# Designing a minibinder against TonB

This site on TonB, an energy transducer from an unclassified *Dysgonomonas*, mixes nonpolar side chains with charged ones across a helix, several strands and neighbouring loops. A binder has to shield the nonpolar surface from water while leaving the charges solvated or paired. Every structure and every change in binding described here is a prediction, not a measurement.

Target sequence: MRIFKTTLLILLTTLAINLNAQNEIIINKALEIQCEEDSNEESTEEKPYVFVEQMPSFVGAEMAMVEFIHTNLVYPEEALKEGVQGRIVIRFVVTRDGDLTGITVLRGIGHGCDEEAVRIVESMPRWTPGSQNGVAVPVYYTLIVPFRLPAKDTGVAD

Starting binder, 65 residues: MSSEEEKREVLRRMEEVFERNPKLRRYIIYKMGFYRGYGGMDDEEKDEILYILFKDILKNLEERQ

Predicted complex (target, then binder):
Amino acid sequence: MRIFKTTLLILLTTLAINLNAQNEIIINKALEIQCEEDSNEESTEEKPYVFVEQMPSFVGAEMAMVEFIHTNLVYPEEALKEGVQGRIVIRFVVTRDGDLTGITVLRGIGHGCDEEAVRIVESMPRWTPGSQNGVAVPVYYTLIVPFRLPAKDTGVAD
Amino acid sequence: MSSEEEKREVLRRMEEVFERNPKLRRYIIYKMGFYRGYGGMDDEEKDEILYILFKDILKNLEERQ
Repeated sequence: MRIFKTTLLILLTTLAINLNAQNEIIINKALEIQCEEDSNEESTEEKPYVFVEQMPSFVGAEMAMVEFIHTNLVYPEEALKEGVQGRIVIRFVVTRDGDLTGITVLRGIGHGCDEEAVRIVESMPRWTPGSQNGVAVPVYYTLIVPFRLPAKDTGVAD
Repeated sequence: MSSEEEKREVLRRMEEVFERNPKLRRYIIYKMGFYRGYGGMDDEEKDEILYILFKDILKNLEERQ
């Protein structure tokens, strides 16, 4: 029954490694390797990296991502009617397999826009995962989704 | 802590992170430049978004301790 005491001690030790931020990438890699030795590749709940040698990316890079968002964004009727504009900041995790999880709106503008930004992220194809030393790892990614009223009625030339 | 004091504290802590991780600084600069062209972001919006991004980065780094 108390087998988890040993697991809890290991977990507390890794959490109590209170290194400054410059070492977190190395520590995250070490924790990942240790977890693989303990339970094999089934565990996908390891803590995501904040920054790694190769960050995750949308297939086709940022320009393809912008086109995907532009093509798929449906301005919510409430936001359109009320003239709501702004930028939504969304964070999610790109898993080792390129799936998107943990979608969190860090800053919303409401009026249905937050839900639309989430829908767009949920509709994205699989991403290229981030990697550290050639090893795919889960990584946080922060996306900014602009909601600007269509310029079709205001002279979009610029 | 006032909103302005919190912003200054977040910036100070992020500068320490950037000094240890110059690639992260370049990545953030690149992203913000990209989004400025993409969405036409003015300087005030950029500062607000940077603040939100920095808070989230610092929180996630602290939670890994």

The binder meets the target mainly through its helices 2 and 3. Each step makes substitutions in the incumbent, the best design up to that point.

## Step 1: N21M+L53V

After N21M+L53V, the predicted affinity for the target is higher. Binder loop residue N21 has no stable partner, whereas methionine lies against target F51, plausibly because its flexible thioether suits an aromatic ring. On helix 3, L53 rests on target T142, while the shorter valine only grazes T142 and nearby V89. The binder shifts, its K23 forming a salt bridge with target E24 and its K31 a hydrogen bond with target Y141. Neither substitution can be credited alone, and both carry forward.

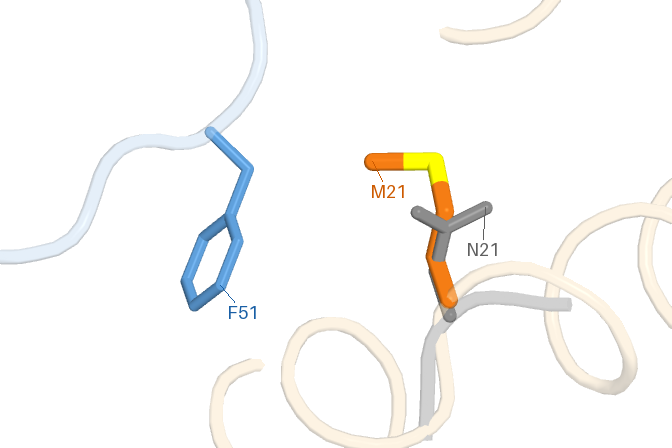
N21M beside target F51, with the old binder laid onto the new pose, the old side chain gray, the new one orange and the target residue blue. Throughout, dashed lines are the polar contacts of just the one model drawn; the text counts only contacts that most of the models share.

## Step 2: I57G

With I57G installed, the design is expected to prove an inferior binder. Isoleucine on helix 3 covers target V50, which glycine hardly reaches. The pose moves, breaking salt bridges from binder K23 and E48 to target E24 and R107. Lost packing and glycine's poor helix propensity may both contribute. The incumbent stays.

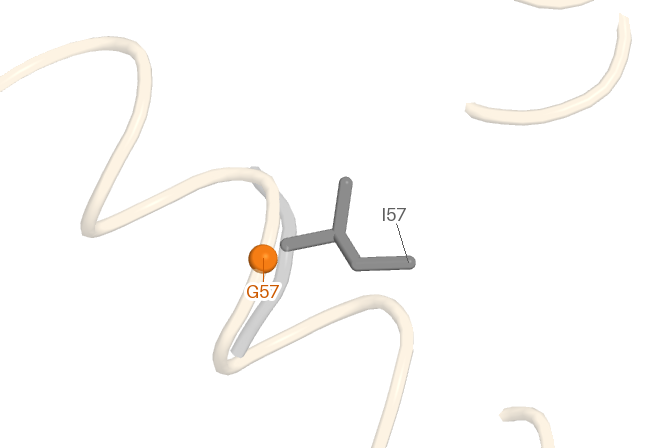
I57G, with the old binder laid onto the new pose and no target residue near enough to draw.

## Step 3: Y27W

The Y27W variant, modelled with the target, is seemingly no different as a binder. At this helix 2 position, tryptophan meets target F51 and M55 just as tyrosine does. The patch apparently accepts a larger ring without rewarding it, and tyrosine is retained.

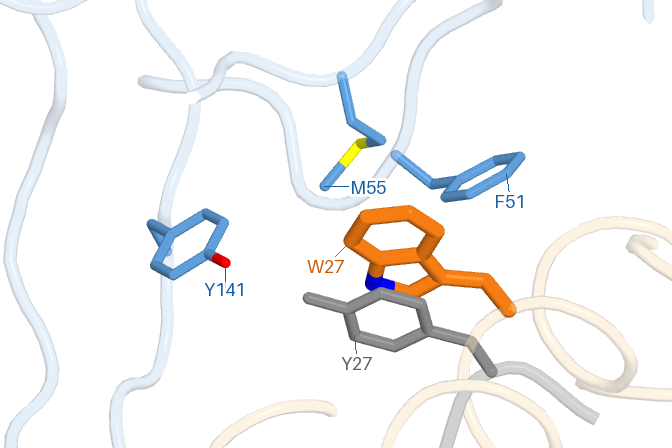
Y27W with target F51, M55 and Y141.

## Step 4: E19A+Y27F+N60Y

When E19A+Y27F+N60Y is introduced into the incumbent, predicted binding is greatly weakened. Binder position 19 has no lasting contact either way, and F27 still meets target F51 and M55. On helix 3, Y60 keeps asparagine's contact with target Y140, reaches target V50 and hydrogen bonds to the target backbone at P48. However, the binder shifts, and its K23, L61 and R64 lose interactions with target E24, V50 and K47, respectively. The bulky tyrosine may displace the helix end, though its effect is not isolated. The set is dropped.

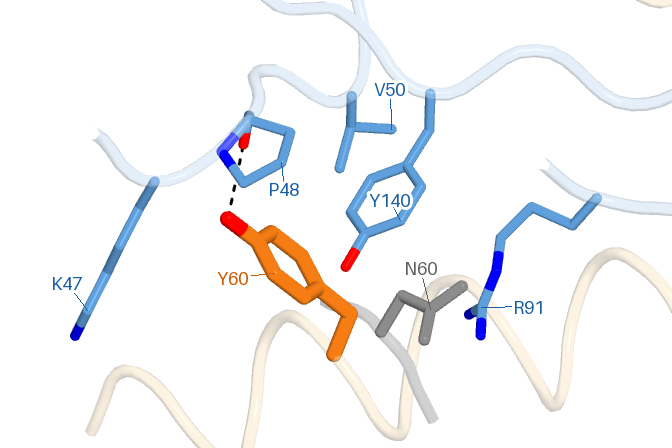
N60Y with target K47, P48, V50, R91 and Y140.

## Step 5: N60L

After N60L, the computed affinity is higher. Asparagine touches only target Y140, while leucine also lies against target R91. Leucine probably has the size and shape to cover both the ring and the hydrocarbon stem of the arginine. The gain comes despite a lost salt bridge between binder K23 and target E24, and N60L joins the incumbent.

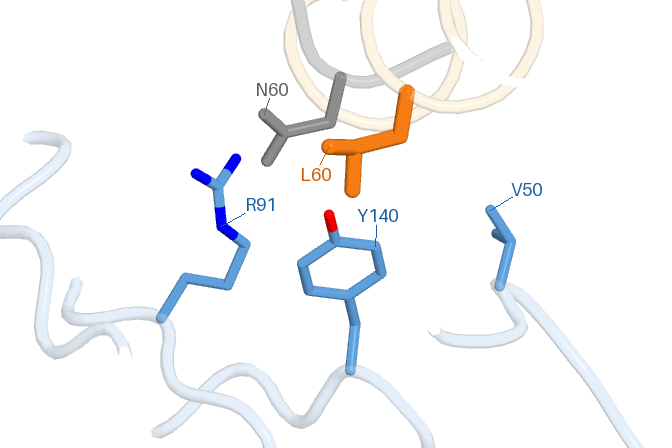
N60L with target V50, R91 and Y140.

## Step 6: Y35A

With Y35A installed, the binder is predicted to be inferior. Tyrosine on helix 2 rests on target I144, while alanine holds no contact. Binder M32 reaches I144 as the pose adjusts, but apparently cannot replace the broad ring. Binder Y30 also loses its hydrogen bond to target E62. Tyrosine stays.

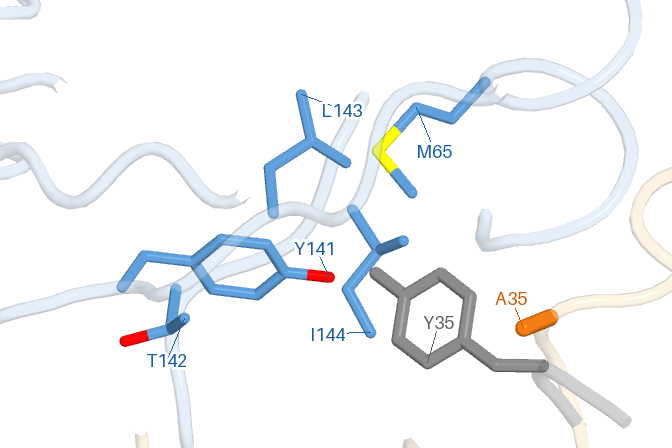
Y35A with target M65, Y141, T142, L143 and I144.

## Step 7: G39A+D42S

Modelled in the complex, the G39A+D42S variant seems to bind about as well as the incumbent. Alanine on helix 2 keeps glycine's backbone hydrogen bond to target R87 and adds contact with target P146. Binder loop position 42 stays off the interface. New contacts with target F4 and K5 bring no evident net benefit, and the pair is not adopted.

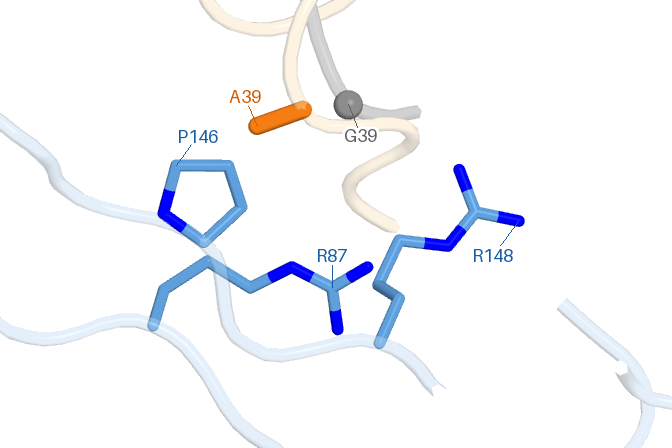
G39A with target R87, P146 and R148.

## Step 8: P22M+K31W+Y38M

When P22M+K31W+Y38M enters helix 2, modelled binding is much weaker. Tryptophan forfeits lysine's salt bridge to target E62 and hydrogen bond to target Y141. Binder position 38 leaves target V66 and P146, merely brushing target L8 and I144. Binder position 22, previously unengaged, meets target L11, T14 and L15 in an altered pose. The lost polar pairing may matter, but the three effects cannot be separated. None is kept.

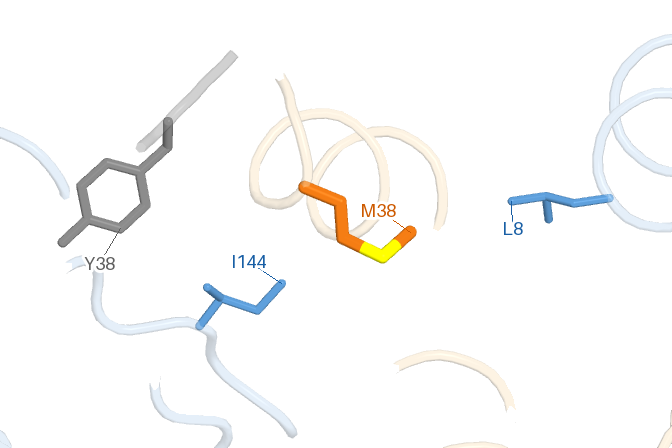
Y38M with target L8 and I144, the old binder laid onto the new pose.

## Step 9: R25E

After R25E, the predicted affinity is about the same. Neither side chain at this helix 2 position engages the target persistently, which probably explains why reversing the charge matters little, even though the pose moves. Arginine is retained.

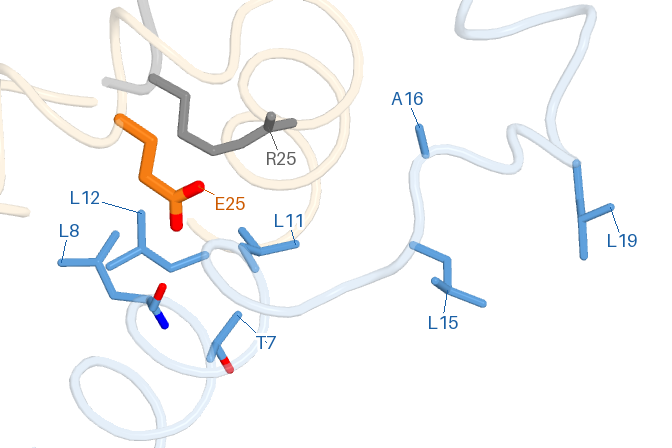
R25E with target residues including L8, L11, L12 and L15.

## Step 10: Y27K+D56P

With Y27K+D56P installed, the design is expected to be a far poorer binder. It cannot be placed reliably on the target, so its contacts are unknown. In the incumbent, Y27 covers target F51 and M55, while D56 forms a salt bridge with target R91 and touches target L106. A charge facing a nonpolar patch and a proline within helix 3 are both plausible causes. The pair is discarded.

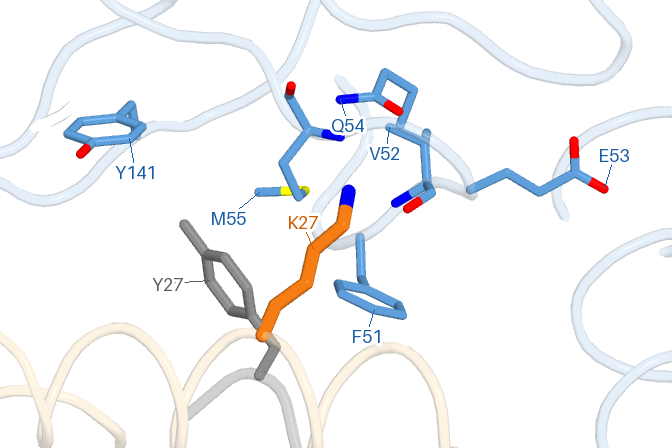
Y27K laid onto the earlier design's pose, with target residues including F51, M55 and Y141.

## Step 11: R26Y+Y27M+R64H

The modelled R26Y+Y27M+R64H variant is seemingly a much weaker binder. Binder position 26 remains unengaged, and M27 still touches target F51 and M55. On helix 3, histidine stays against target K47 but loses arginine's hydrogen bonds to the target backbone at K47 and P48, along with contact to target Y49. Its shorter reach may be responsible, though the pose also changes and binder Y30 leaves target E62. The incumbent stands.

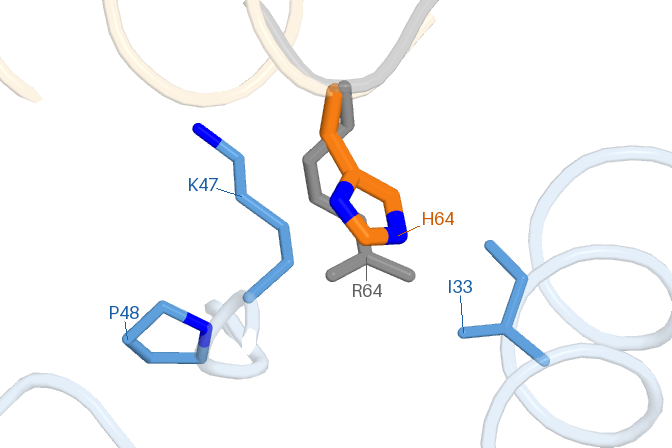
R64H with target I33, K47 and P48, the old binder laid onto the new pose.

## Step 12: R8K

When R8K is introduced, computed binding is essentially unchanged. The pose moves, but this helix 1 position keeps its positive charge and has no stable target partner in either form. The substitution is not carried forward.

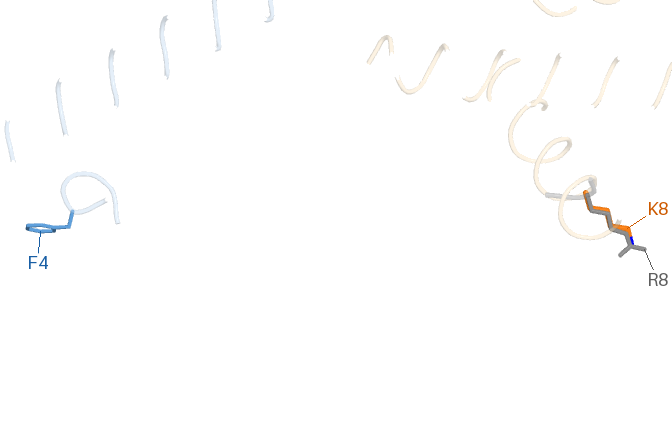
R8K with target F4.

## Step 13: F34Y+L60V

After F34Y+L60V, the predicted affinity is far lower. On helix 2, F34 lies against target E62, M63 and V66, and tyrosine loses the last of these. Binder V60 keeps target Y140 but trades target R91 for V50. The pose shifts, separating binder Y30 from target E62. The added hydroxyl may be awkward to bury, and valine may be too short, but neither is tested alone. Both are dropped.

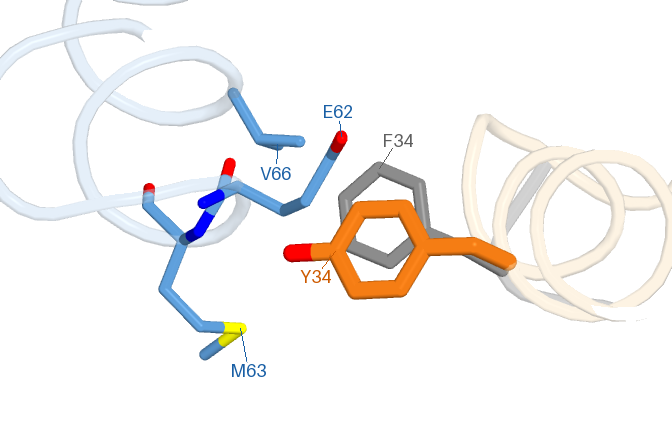
F34Y with target E62, M63 and V66.

## Step 14: Y38V

With Y38V installed, the design is expected to prove a roughly equivalent binder. Tyrosine on helix 2 lies across target V66 and P146, whereas valine only skims target M63. The ring's contacts therefore appear dispensable here. The incumbent keeps tyrosine.

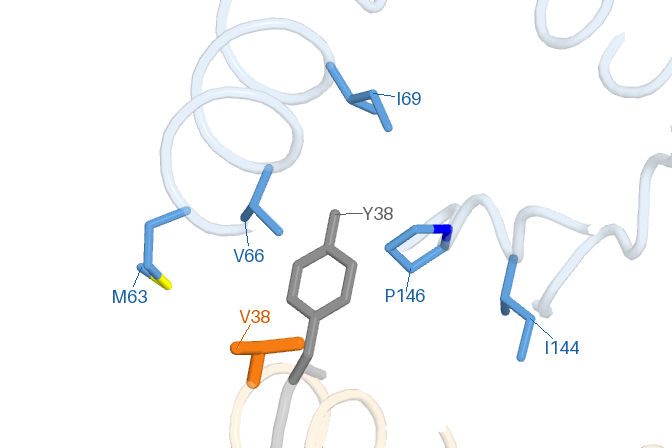
Y38V with target M63, V66, I69, I144 and P146.

## Step 15: F18H

The F18H variant, modelled in the complex, is seemingly a weaker binder. Neither residue holds a target contact, so the interface does not explain the result. A more polar ring on helix 1 might disturb the binder's own packing. Phenylalanine stays.

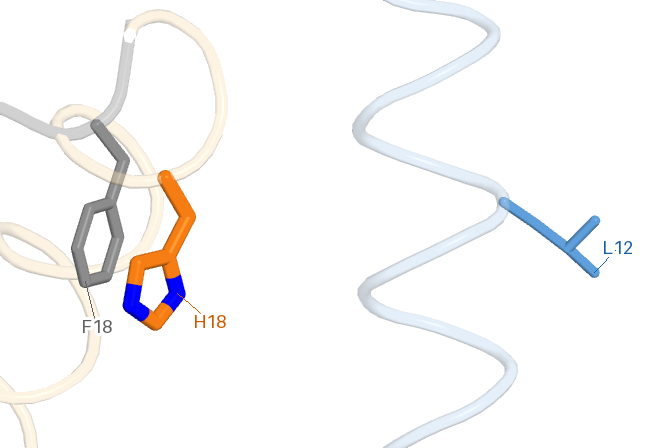
F18H with target L12.

## Step 16: L24V+R25E+Y27R

When L24V+R25E+Y27R is introduced, predicted binding is sharply weakened. Valine loses leucine's contact with target F51, arginine loses tyrosine's contacts with target F51 and M55, and binder position 25 remains unengaged. The binder shifts, and its K23 also leaves F51, although its I57 arrives there. Since R25E alone is neutral, the likely cause is the loss of nonpolar cover from the other two positions. The set is rejected.

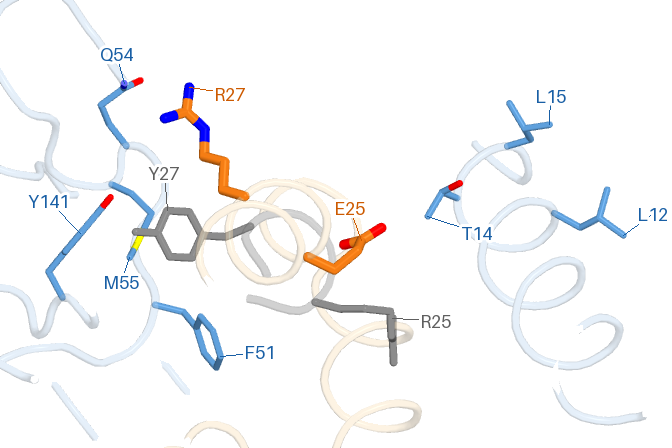
R25E+Y27R with target residues including L15, F51, M55 and Y141.

## Step 17: G39A+K46Y+E48Y

After G39A+K46Y+E48Y, the computed affinity is higher. Binder A39 again keeps the backbone hydrogen bond to target R87 and adds contact with target P146. On helix 3, neither K46 nor E48 has a stable partner; Y46 likewise has none, and Y48 just brushes target R107. The pose adjusts, bringing binder M32 onto target I144 and binder Y35 onto target M65 and L143, while binder Y30 loses its hydrogen bond to target E62. Broader nonpolar packing may explain the gain, but no single substitution can claim it. All three carry forward.

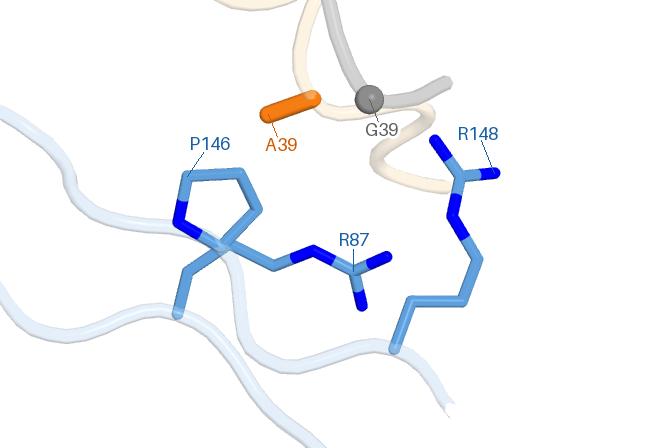
G39A with target R87, P146 and R148.

## Step 18: M14A+R26E+G33A

With M14A+R26E+G33A installed, the binder is predicted to be inferior. None of these positions on helices 1 and 2 holds a target contact before or after. In the shifted pose, binder K31 even gains a salt bridge to target E62 and a hydrogen bond to target Y141, so the contacts leave the decline unexplained. The incumbent stays.

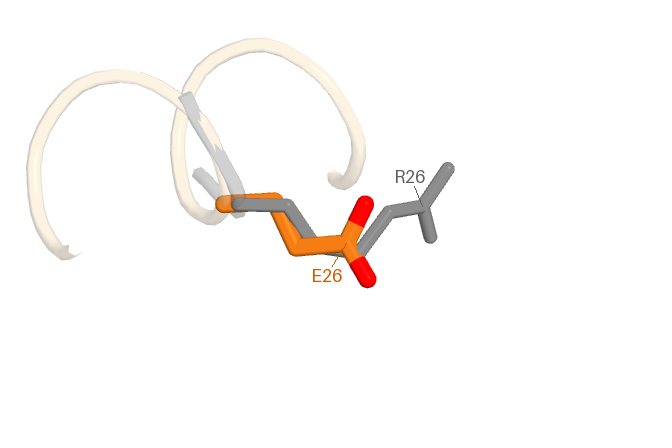
R26E, with no target residue near enough to draw.

## The best design

The best design comes from step 17 and carries N21M+G39A+K46Y+E48Y+L53V+N60L. It is predicted to bind far better than the starting design, and its interface is modelled with confidence.

Final sequence: MSSEEEKREVLRRMEEVFERMPKLRRYIIYKMGFYRGYAGMDDEEYDYILYIVFKDILKLLEERQ

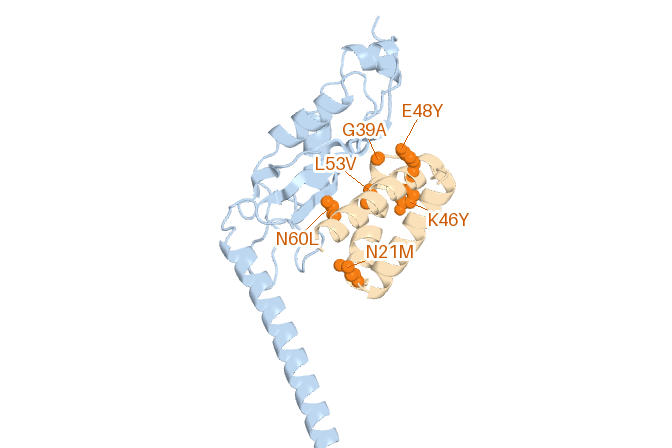
The final complex, with the target pale blue, the binder pale orange and side chains that differ from the start as orange spheres.

## What this target wants

The predictions favor nonpolar cover over several patches. Binder M21, L24 and Y27 gather around target F51, with tryptophan an acceptable alternative at 27. Binder F34 meets the target helix at M63 and V66, and a large ring at binder position 35 spans target M65, L143 and I144. On helix 3, leucine at 60 is favored against target R91 and Y140, while binder I49, I52 and L61 cover target V89, L106 and V50.

Polar contacts border this packing in the final model. Acidic binder residues E45 and D56 pair with target arginines, and the long basic side chains of binder K31 and R64 hydrogen bond to the target backbone, although none is tested alone. Binder positions 8, 25 and 38 tolerate the single substitutions tried.

The predictions disfavor alanine at binder position 35, glycine at 57 and histidine at 18. With less certainty, because the evidence comes from combined substitutions, they also argue against a positive charge at 27, proline within helix 3, tryptophan at 31, tyrosine at 34, tyrosine or valine at 60, and shorter side chains at 24 and 64.